# Changing a nanobody against a bacterial cupin domain-containing protein

The target is a cupin domain-containing protein from bacteria: MKEINSINIMEKFSLFENEWTPHIIGELNEQYVKLCKLKNDFVWHSHENEDELFMVFKGTLLMDFRDGRTVEVKEGEILIVPKGVEHRPHTNGEIVFNLLFEPKISNYSPSAKTLVVTLCQHFKH

The starting nanobody, numbered sequentially along its chain, is: QVQLVESGGGLVQAGGSLRLSCAASGFTSDEIVVYWYRQAPGKEREWVAAIMWIDGRTEYADSVKGRFTISRDNAKNTVYLQMNSLKPEDTAVYYCYVLYIGDYWGQGTQVTVSA

Co-folded model of the target and the binder:
């Protein structure tokens, strides 16, 4: 029987230093709970078939949309970006502690897997 | 169930090379990141290199860029750290590490670089 315990999010953030590298801390249904440290700019992208949740634990995440808005996501706030909506996450030079909630990549079609992997690689640049 | 086992450490003269291995088993996802960390006596553990299992993307600490190469062999569930142009300051216990639901550390392998 798998033990049921709470997960201390800030303790998990202390276990890695790398930026733009998502780390799985839990599973829930067909989805992963991931932590990622974000700094500076990412590129414009969208997820054709998946909604994406961002939850901020430290700092302020800035989310640009093509209609010219920038949405601030502050500590304790979430943002859900619907499938198909183009967005660009960035920060103002600070490191942002972000939780992601998204489907397991193994459940994607082969073409969707290729897109997700490419976007993950691009986060490093 | 999750296991990380390092091997390949040893004694080498400055300028030499070593290749470390980390056999990683028991993970149920290929969306993991495998790290190498090292700890010299009296110092804190420091990150050395990382590889994303799913796509092979790599990242290196500045102190080892151009000298160390991290790679993987998916068929053997093994991550390698090729260490070239070794310096005495590379002397440390080297650890394989994965954060996947829990934090998993290998037992470590000693690398000693003599002047």
């Amino acid at each position: 029987m798998k033990e049921i315990n709470s997960i201390n999010i800030m303790e998990k953030f202390s276990l890695f230093e790398n930026e733009w590298t998502p780390h799985i801390i839990g599973e829930l249904n067909e989805q992963y709970v991931k932590l990622c440290k974000l700094k500076n700019d990412f590129v414009w992208h969208s997820h054709e078939n998946e909604d994406e949740l961002f939850m901020v634990f430290k700092g302020t995440l800035l989310m640009d949309f093509r209609d010219g808005r920038t949405v601030e996501v502050k500590e304790g706030e979430i943002l859900i970006v619907p499938k198909g909506v183009e967005h660009r996450p960035h920060t103002n030079g600070e490191i942002v502690f972000n939780l992601l909630f998204e489907p397991k990549i193994s459940n994607y079609s082969p073409s969707a897997k290729t897109l997700v992997v490419t976007l993950c690689q691009h986060f490093k640049h | 169930q999750v296991q990380l086992v390092e091997s390949g450490g040893g004694l080498v003269q400055a300028g030499g090379s070593l290749r470390l291995s980390c056999a990683a088993s028991g993970f149920t996802s290929d969306e993991i990141v495998v790290y190498w960390y090292r700890q010299a006596p009296g110092k804190e553990r420091e990150w050395v290199a990382a590889i994303m299992w799913i796509d092979g993307r790599t990242e290196y600490a500045d102190s080892v860029k151009g000298r160390f190469t991290i790679s993987r062999d998916n068929a053997k569930n093994t991550v390698y750290l090729q260490m070239n142009s070794l310096k005495p300051e590379d002397t440390a216990v080297y650890y394989c590490y994965v954060l996947y639901i829990g934090d998993y550390w290998g037992q470590g392998t000693q690398v000693t670089v003599s002047a």

Every structure and binding outcome here is a prediction, with no laboratory measurement behind it.

## Step 1: T28→W, E59→D and L99→V

The binder's T28, in CDR1, only grazes target E27. In CDR2, E59 hydrogen-bonds to target N18 and forms a salt bridge with K124, while L99 in CDR3 rests against target L15, F16 and H23.

Together, the changes are computed to be unfavorable. W28 finds no lasting partner, D59 hardly reaches N18, and V99 keeps only H23. Binder Y100 also loses its hydrogen bond to target E27. The shorter side chains probably lack reach, though no change is tested alone.

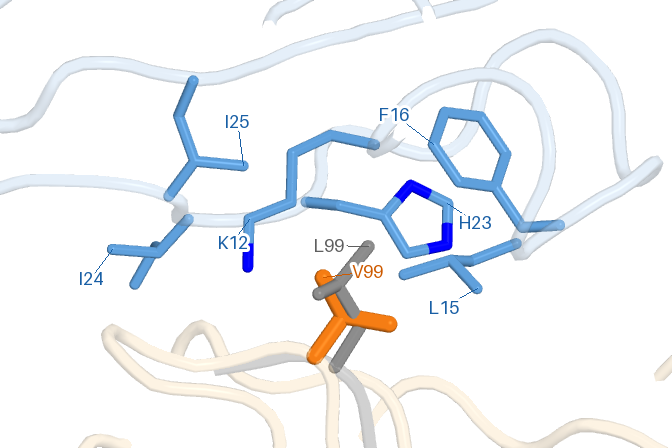
L99→V, with the old side chain in gray, the new one in orange, and target residues including L15, F16 and H23 in blue. Only one of the repeated predictions is pictured each time, with dashes for its possible hydrogen bonds; the text counts only contacts that most of the models share.

## Step 2: Y35→G, D55→Y and L99→W

Binder Y35, in CDR1, lies against target N18 and hydrogen-bonds to H23. D55, in CDR2, touches the target's helical V117 and Q121, and L99 covers target L15, F16 and H23.

This combination is predicted to be very harmful, and the nanobody can no longer be placed reliably. Removing one ring near H23 while adding a larger one may spoil the fit, with Y55's share unknown.

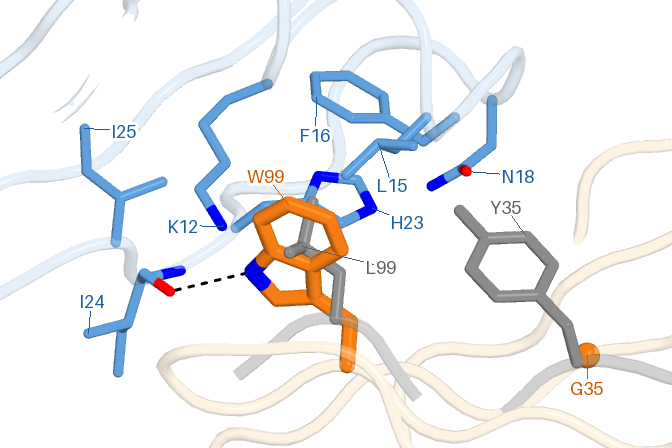
L99→W and Y35→G near target L15, F16, N18 and H23.

## Step 3: R57→S

In the binder's CDR2, R57 leans on target K124, bringing positive charges close together.

Serine is predicted to be harmless but no improvement, so arginine stays. S57 touches target Q121 instead. Relief from charge repulsion may roughly offset the lost packing.

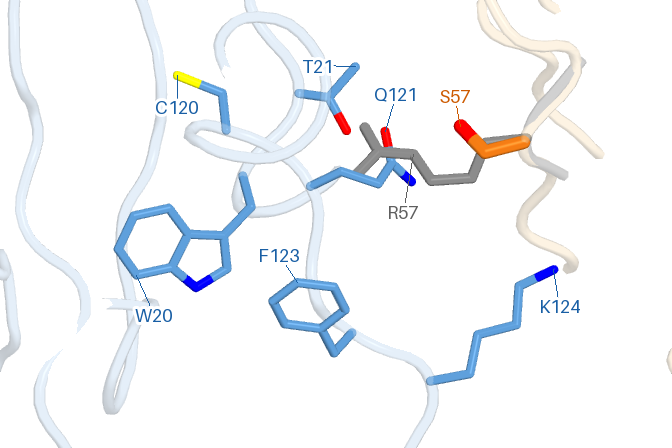
R57→S beside target C120, Q121, F123 and K124.

## Step 4: D55→Q

Binder D55, which contacts target V117 and Q121, becomes a longer, uncharged, but still polar glutamine.

The change is computed to be unfavorable. Q55 holds no stable contact, binder E31 loses its packing on target Y32 and its hydrogen bond to I105, and binder I54 also parts from I105. A flexible amide seems to offer this helical surface too little to pay for those losses.

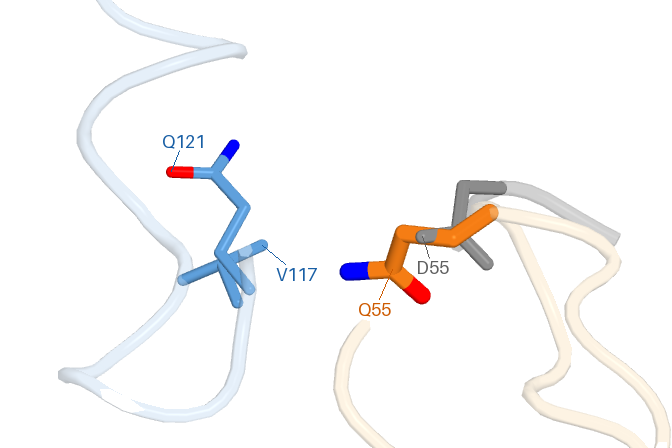
D55→Q with target V117 and Q121.

## Step 5: Y35→N, Y97→Q and I101→T

Binder Y35 sits against target N18 and H23, and Y97 in CDR3 hydrogen-bonds to the backbone of target L15. Also in CDR3, I101 bonds through its backbone to target K12 and I24, while its side chain meets I25 and E27.

The set is predicted to be severely harmful, leaving no dependable binding geometry. Each replacement is smaller and polar, so lost packing is a plausible cause, but the effects cannot be separated.

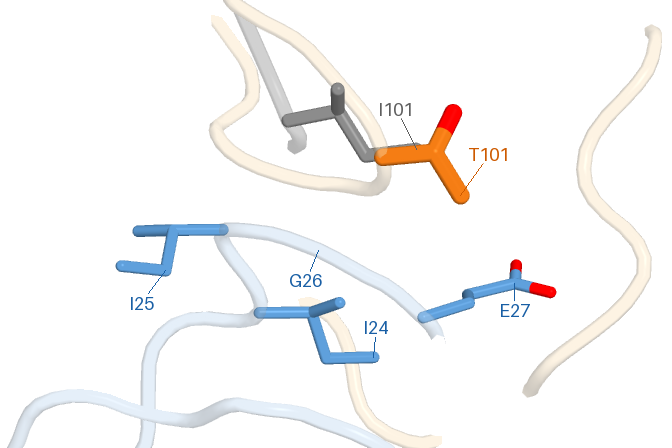
I101→T alongside target I24, I25, G26 and E27.

## Step 6: E31→H

The binder's E31, in CDR1, forms a salt bridge with target K34, hydrogen-bonds to the backbone of I105, and lies against Y32 and I105.

Histidine here is computed to be strongly unfavorable. No trustworthy pose emerges, so the new contacts are unknown. A mostly neutral ring probably cannot replace a carboxylate that serves both a lysine and the target's backbone.

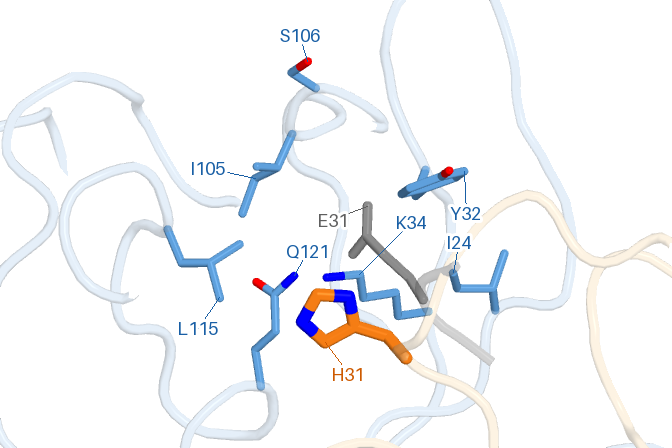
E31→H among target Y32, K34, I105 and S106.

## Step 7: Y100→W

In CDR3, binder Y100 lays its ring on target I24 and hydrogen-bonds to E27.

The swap is predicted to be harmful, and the binder's placement becomes uncertain. Tryptophan is aromatic too, but it is wider and lacks tyrosine's hydroxyl, so it may be unable to combine packing with the bond to E27.

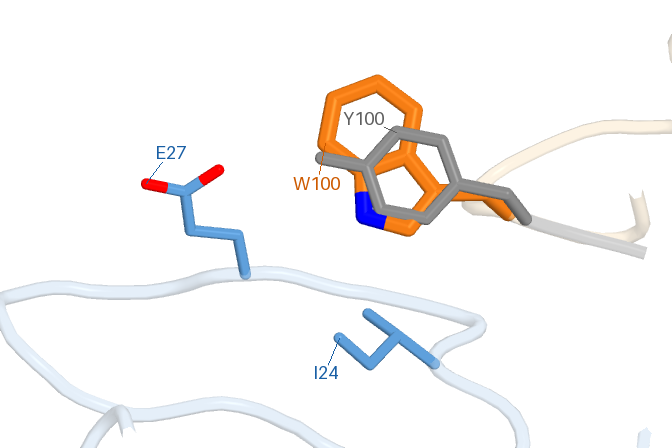
Y100→W next to target I24 and E27.

## Step 8: E31→D, R57→G and Y100→D

Binder E31 pairs with target K34, R57 touches target K124, and Y100 engages target I24 and E27.

These changes are computed to be highly unfavorable, with no convincing arrangement of the complex. D31 keeps the charge but may fall short of its partners, D100 could repel E27, and glycine may loosen CDR2. Any of these could contribute, and the starting nanobody remains the best design so far.

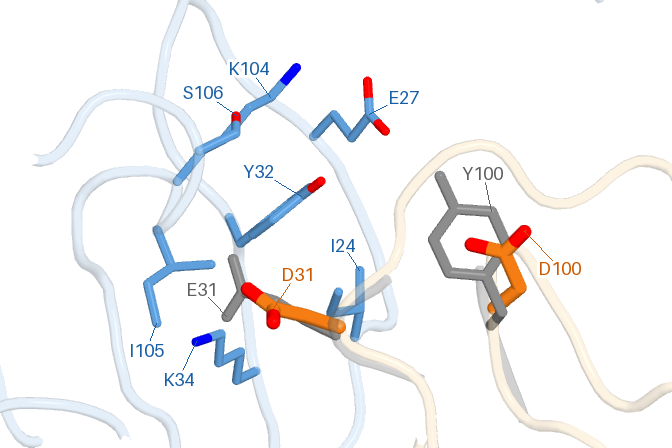
E31→D and Y100→D laid onto the earlier design's pose, with target I24, E27, Y32, K34 and I105.

## Step 9: D55→M

Methionine, flexible and nonpolar, replaces the binder's aspartate beside target V117 and Q121.

The change is predicted to be helpful, and M55 enters the best design so far. The contacts do not explain the gain: M55 has no persistent partner, binder I54 leaves target V117, and binder R57 leaves target K124. Removing a charge from beside a greasy surface is one possible benefit.

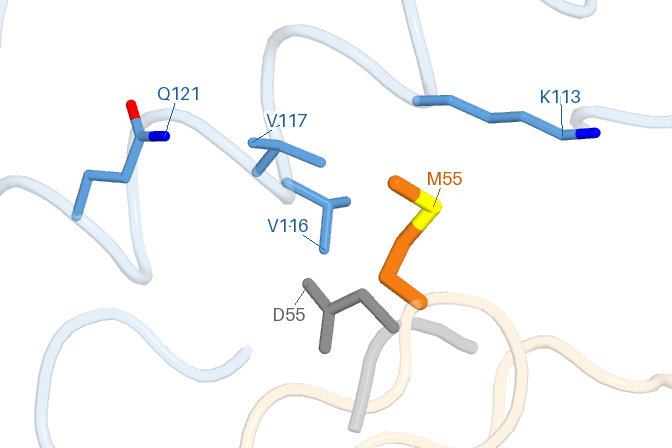
D55→M near target K113, V116, V117 and Q121.

## Step 10: I101→Y

Binder I101 runs along a target strand, touching I25 and E27 while its backbone bonds to I24 and the helical K12.

Against the M55 design, tyrosine is computed to be very unfavorable. Y101 keeps the backbone bond to I24, spreads across I24 through E27, and hydrogen-bonds to E27, but the K12 bond disappears. Binder E31 and L99 pick up target V116 and I25, respectively. Meanwhile, binder Y100 loses its bond to target E27, L99 leaves target L15, and I54 leaves target I105. The ring appears to win its contacts by displacing more useful ones.

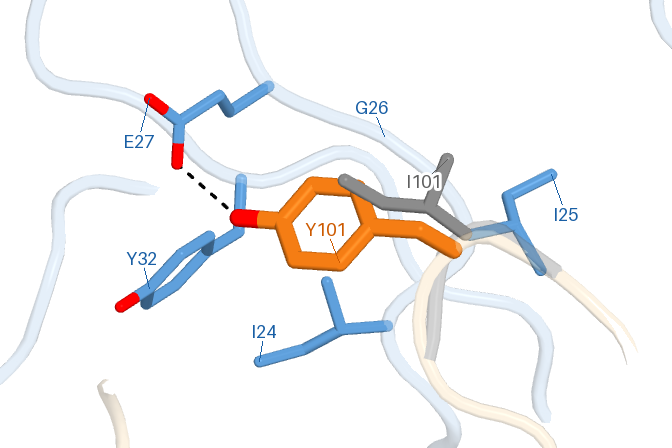
I101→Y against target I24, I25, G26 and E27.

## Step 11: M55→L

Binder M55, which has no settled contact with the target, becomes a branched leucine.

This is computed to be favorable, and L55 is carried forward. It nestles against target I105, V116, V117 and C120, and its backbone hydrogen-bonds to Q121. Binder M52 now reaches target T21, and R57 bonds to the backbone of target C120, although I54 and I101 give up target I105 and E27, respectively. Leucine probably helps seat CDR2 on this hydrophobic patch.

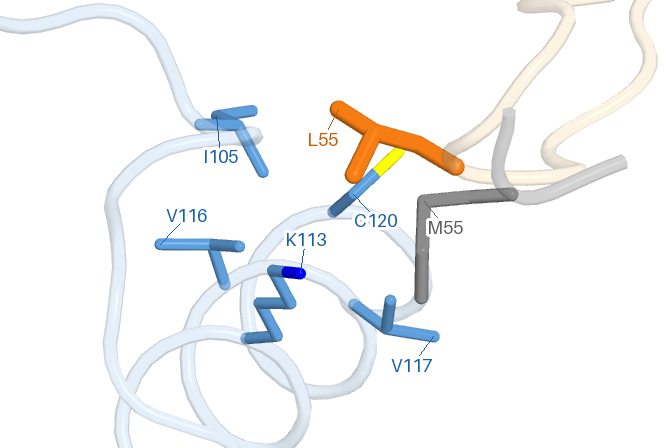
M55→L among target I105, V116, V117 and C120.

## Step 12: E31→N

Asparagine replaces binder E31, the partner of target Y32, K34 and I105.

Compared with the L55 design, the change is predicted to be very harmful. The complex has no reliable pose. Asparagine is shorter and uncharged, and as with histidine, losing the salt bridge to K34 is the likely problem.

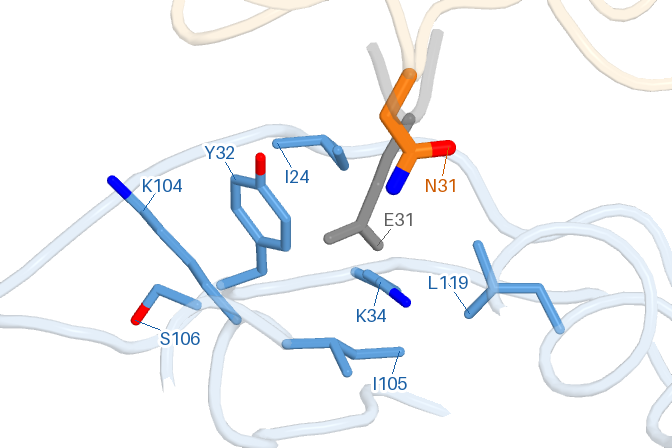
E31→N with target Y32, K34, K104 and I105.

## Step 13: L55→M, Y97→W and G102→D

Binder L55 occupies the patch around target V116 and V117. In CDR3, Y97 by now only brushes target L15, and G102 scarcely meets target K12.

The combination is predicted to be helpful, and all three changes join the best design so far. W97 presses on L15, and D102 forms a salt bridge with K12. M55 loses target I105 but retains V116, V117, C120 and the backbone bond to Q121, while binder V33 slips off target H23. The broader ring and new charge pair plausibly supply the gain, though this step isolates neither.

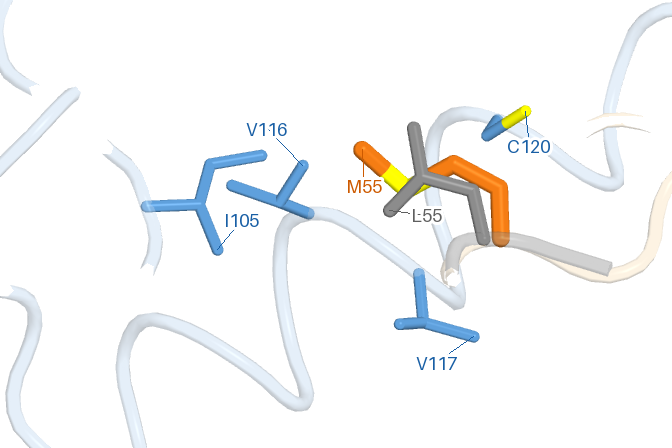
L55→M beside target I105, V116, V117 and C120.

## Step 14: V33→M

The binder's V33, in CDR1, rests on T21 in a target loop.

Methionine is computed to be unfavorable here. M33 still touches only T21, while binder M52 loses that contact and M55 loses both target V116 and its backbone bond to Q121. The longer side chain may nudge CDR2 out of place.

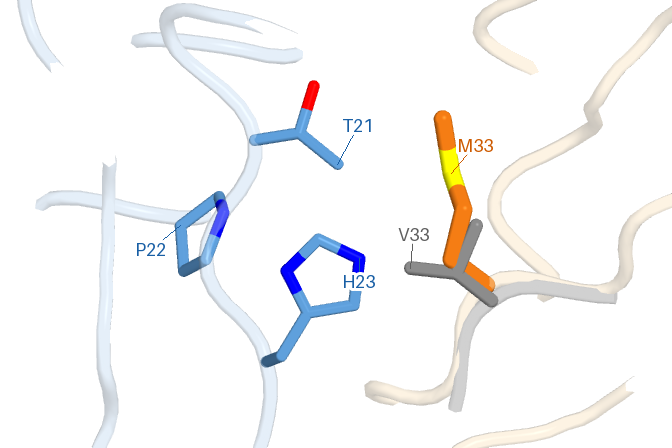
V33→M near target T21, P22 and H23.

## Step 15: W97→L

Binder W97, whose ring lies on target L15, becomes a smaller leucine.

The change is predicted to be severely harmful. L97 makes no sustained contact, and CDR2 is affected too: M55 loses target V116 and its Q121 bond, and R57 loses a hydrogen bond to target T21, though I54 regains target I105. Being hydrophobic is apparently not enough at position 97 without the size to reach L15.

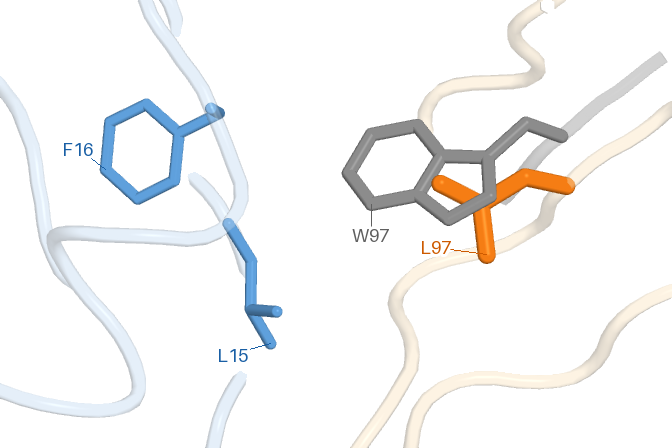
W97→L with target L15 and F16.

## Step 16: E31→V, M55→L and Y100→N

Binder E31 holds the salt bridge to target K34, M55 covers target V116, V117 and C120, and Y100 meets target I24 and E27.

As a group, the changes are computed to be strongly unfavorable, and no credible pose remains. Leucine has already served well at position 55, so suspicion falls on the lost charge at 31 and the lost ring at 100.

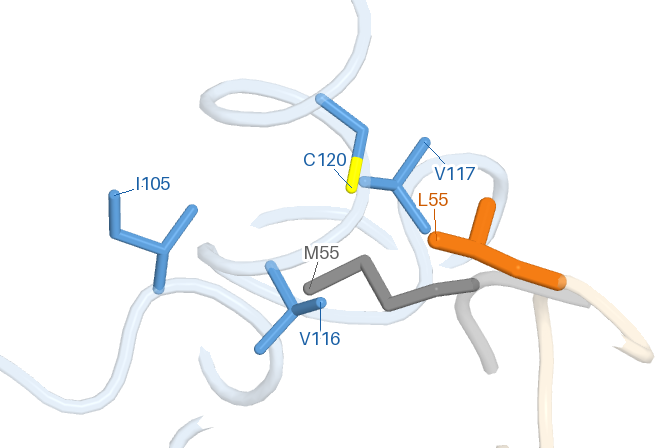
M55→L alongside target I105, V116, V117 and C120.

## The design with D55→M, Y97→W and G102→D

The best design overall comes from step 13 and is predicted to bind far better than the start, with a confidently modelled interface: QVQLVESGGGLVQAGGSLRLSCAASGFTSDEIVVYWYRQAPGKEREWVAAIMWIMGRTEYADSVKGRFTISRDNAKNTVYLQMNSLKPEDTAVYYCWVLYIDDYWGQGTQVTVSA

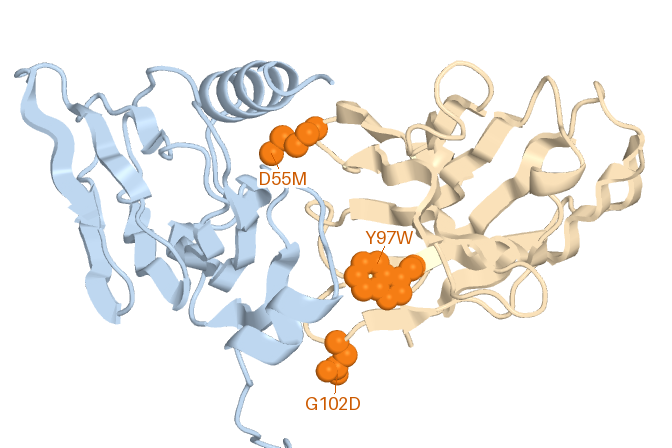
The whole final complex, with the target in pale blue, the binder in pale orange, and the side chains that differ from the start as orange spheres.

## What this target wants from a binder

In CDR1, the predictions favor glutamate at 31, with the charge and length to engage target K34 and the I105 backbone. Compact valine is preferred to methionine at 33. Y35 suits target N18 and H23, although it is only ever changed alongside other residues.

In CDR2, they favor nonpolar methionine or leucine at 55, facing target V116, V117 and C120. Binder R57 tolerates serine early on, but in the final model it hydrogen-bonds to target E19, W20, T21 and C120, so that freedom may not persist.

In CDR3, the favored arrangement has a large aromatic at 97 and leucine at 99 over target L15, tyrosine at 100 against target I24 and E27, and isoleucine at 101 pairing backbones with target I24. Aspartate at 102 complements target K12, though its separate contribution is untested.

The predictions argue against neutralizing position 31, shrinking 97, putting glutamine at 55, or adding bulk at 33, 100 or 101. A bigger side chain is expected to help where it reaches open target surface and leaves its neighbors' contacts intact.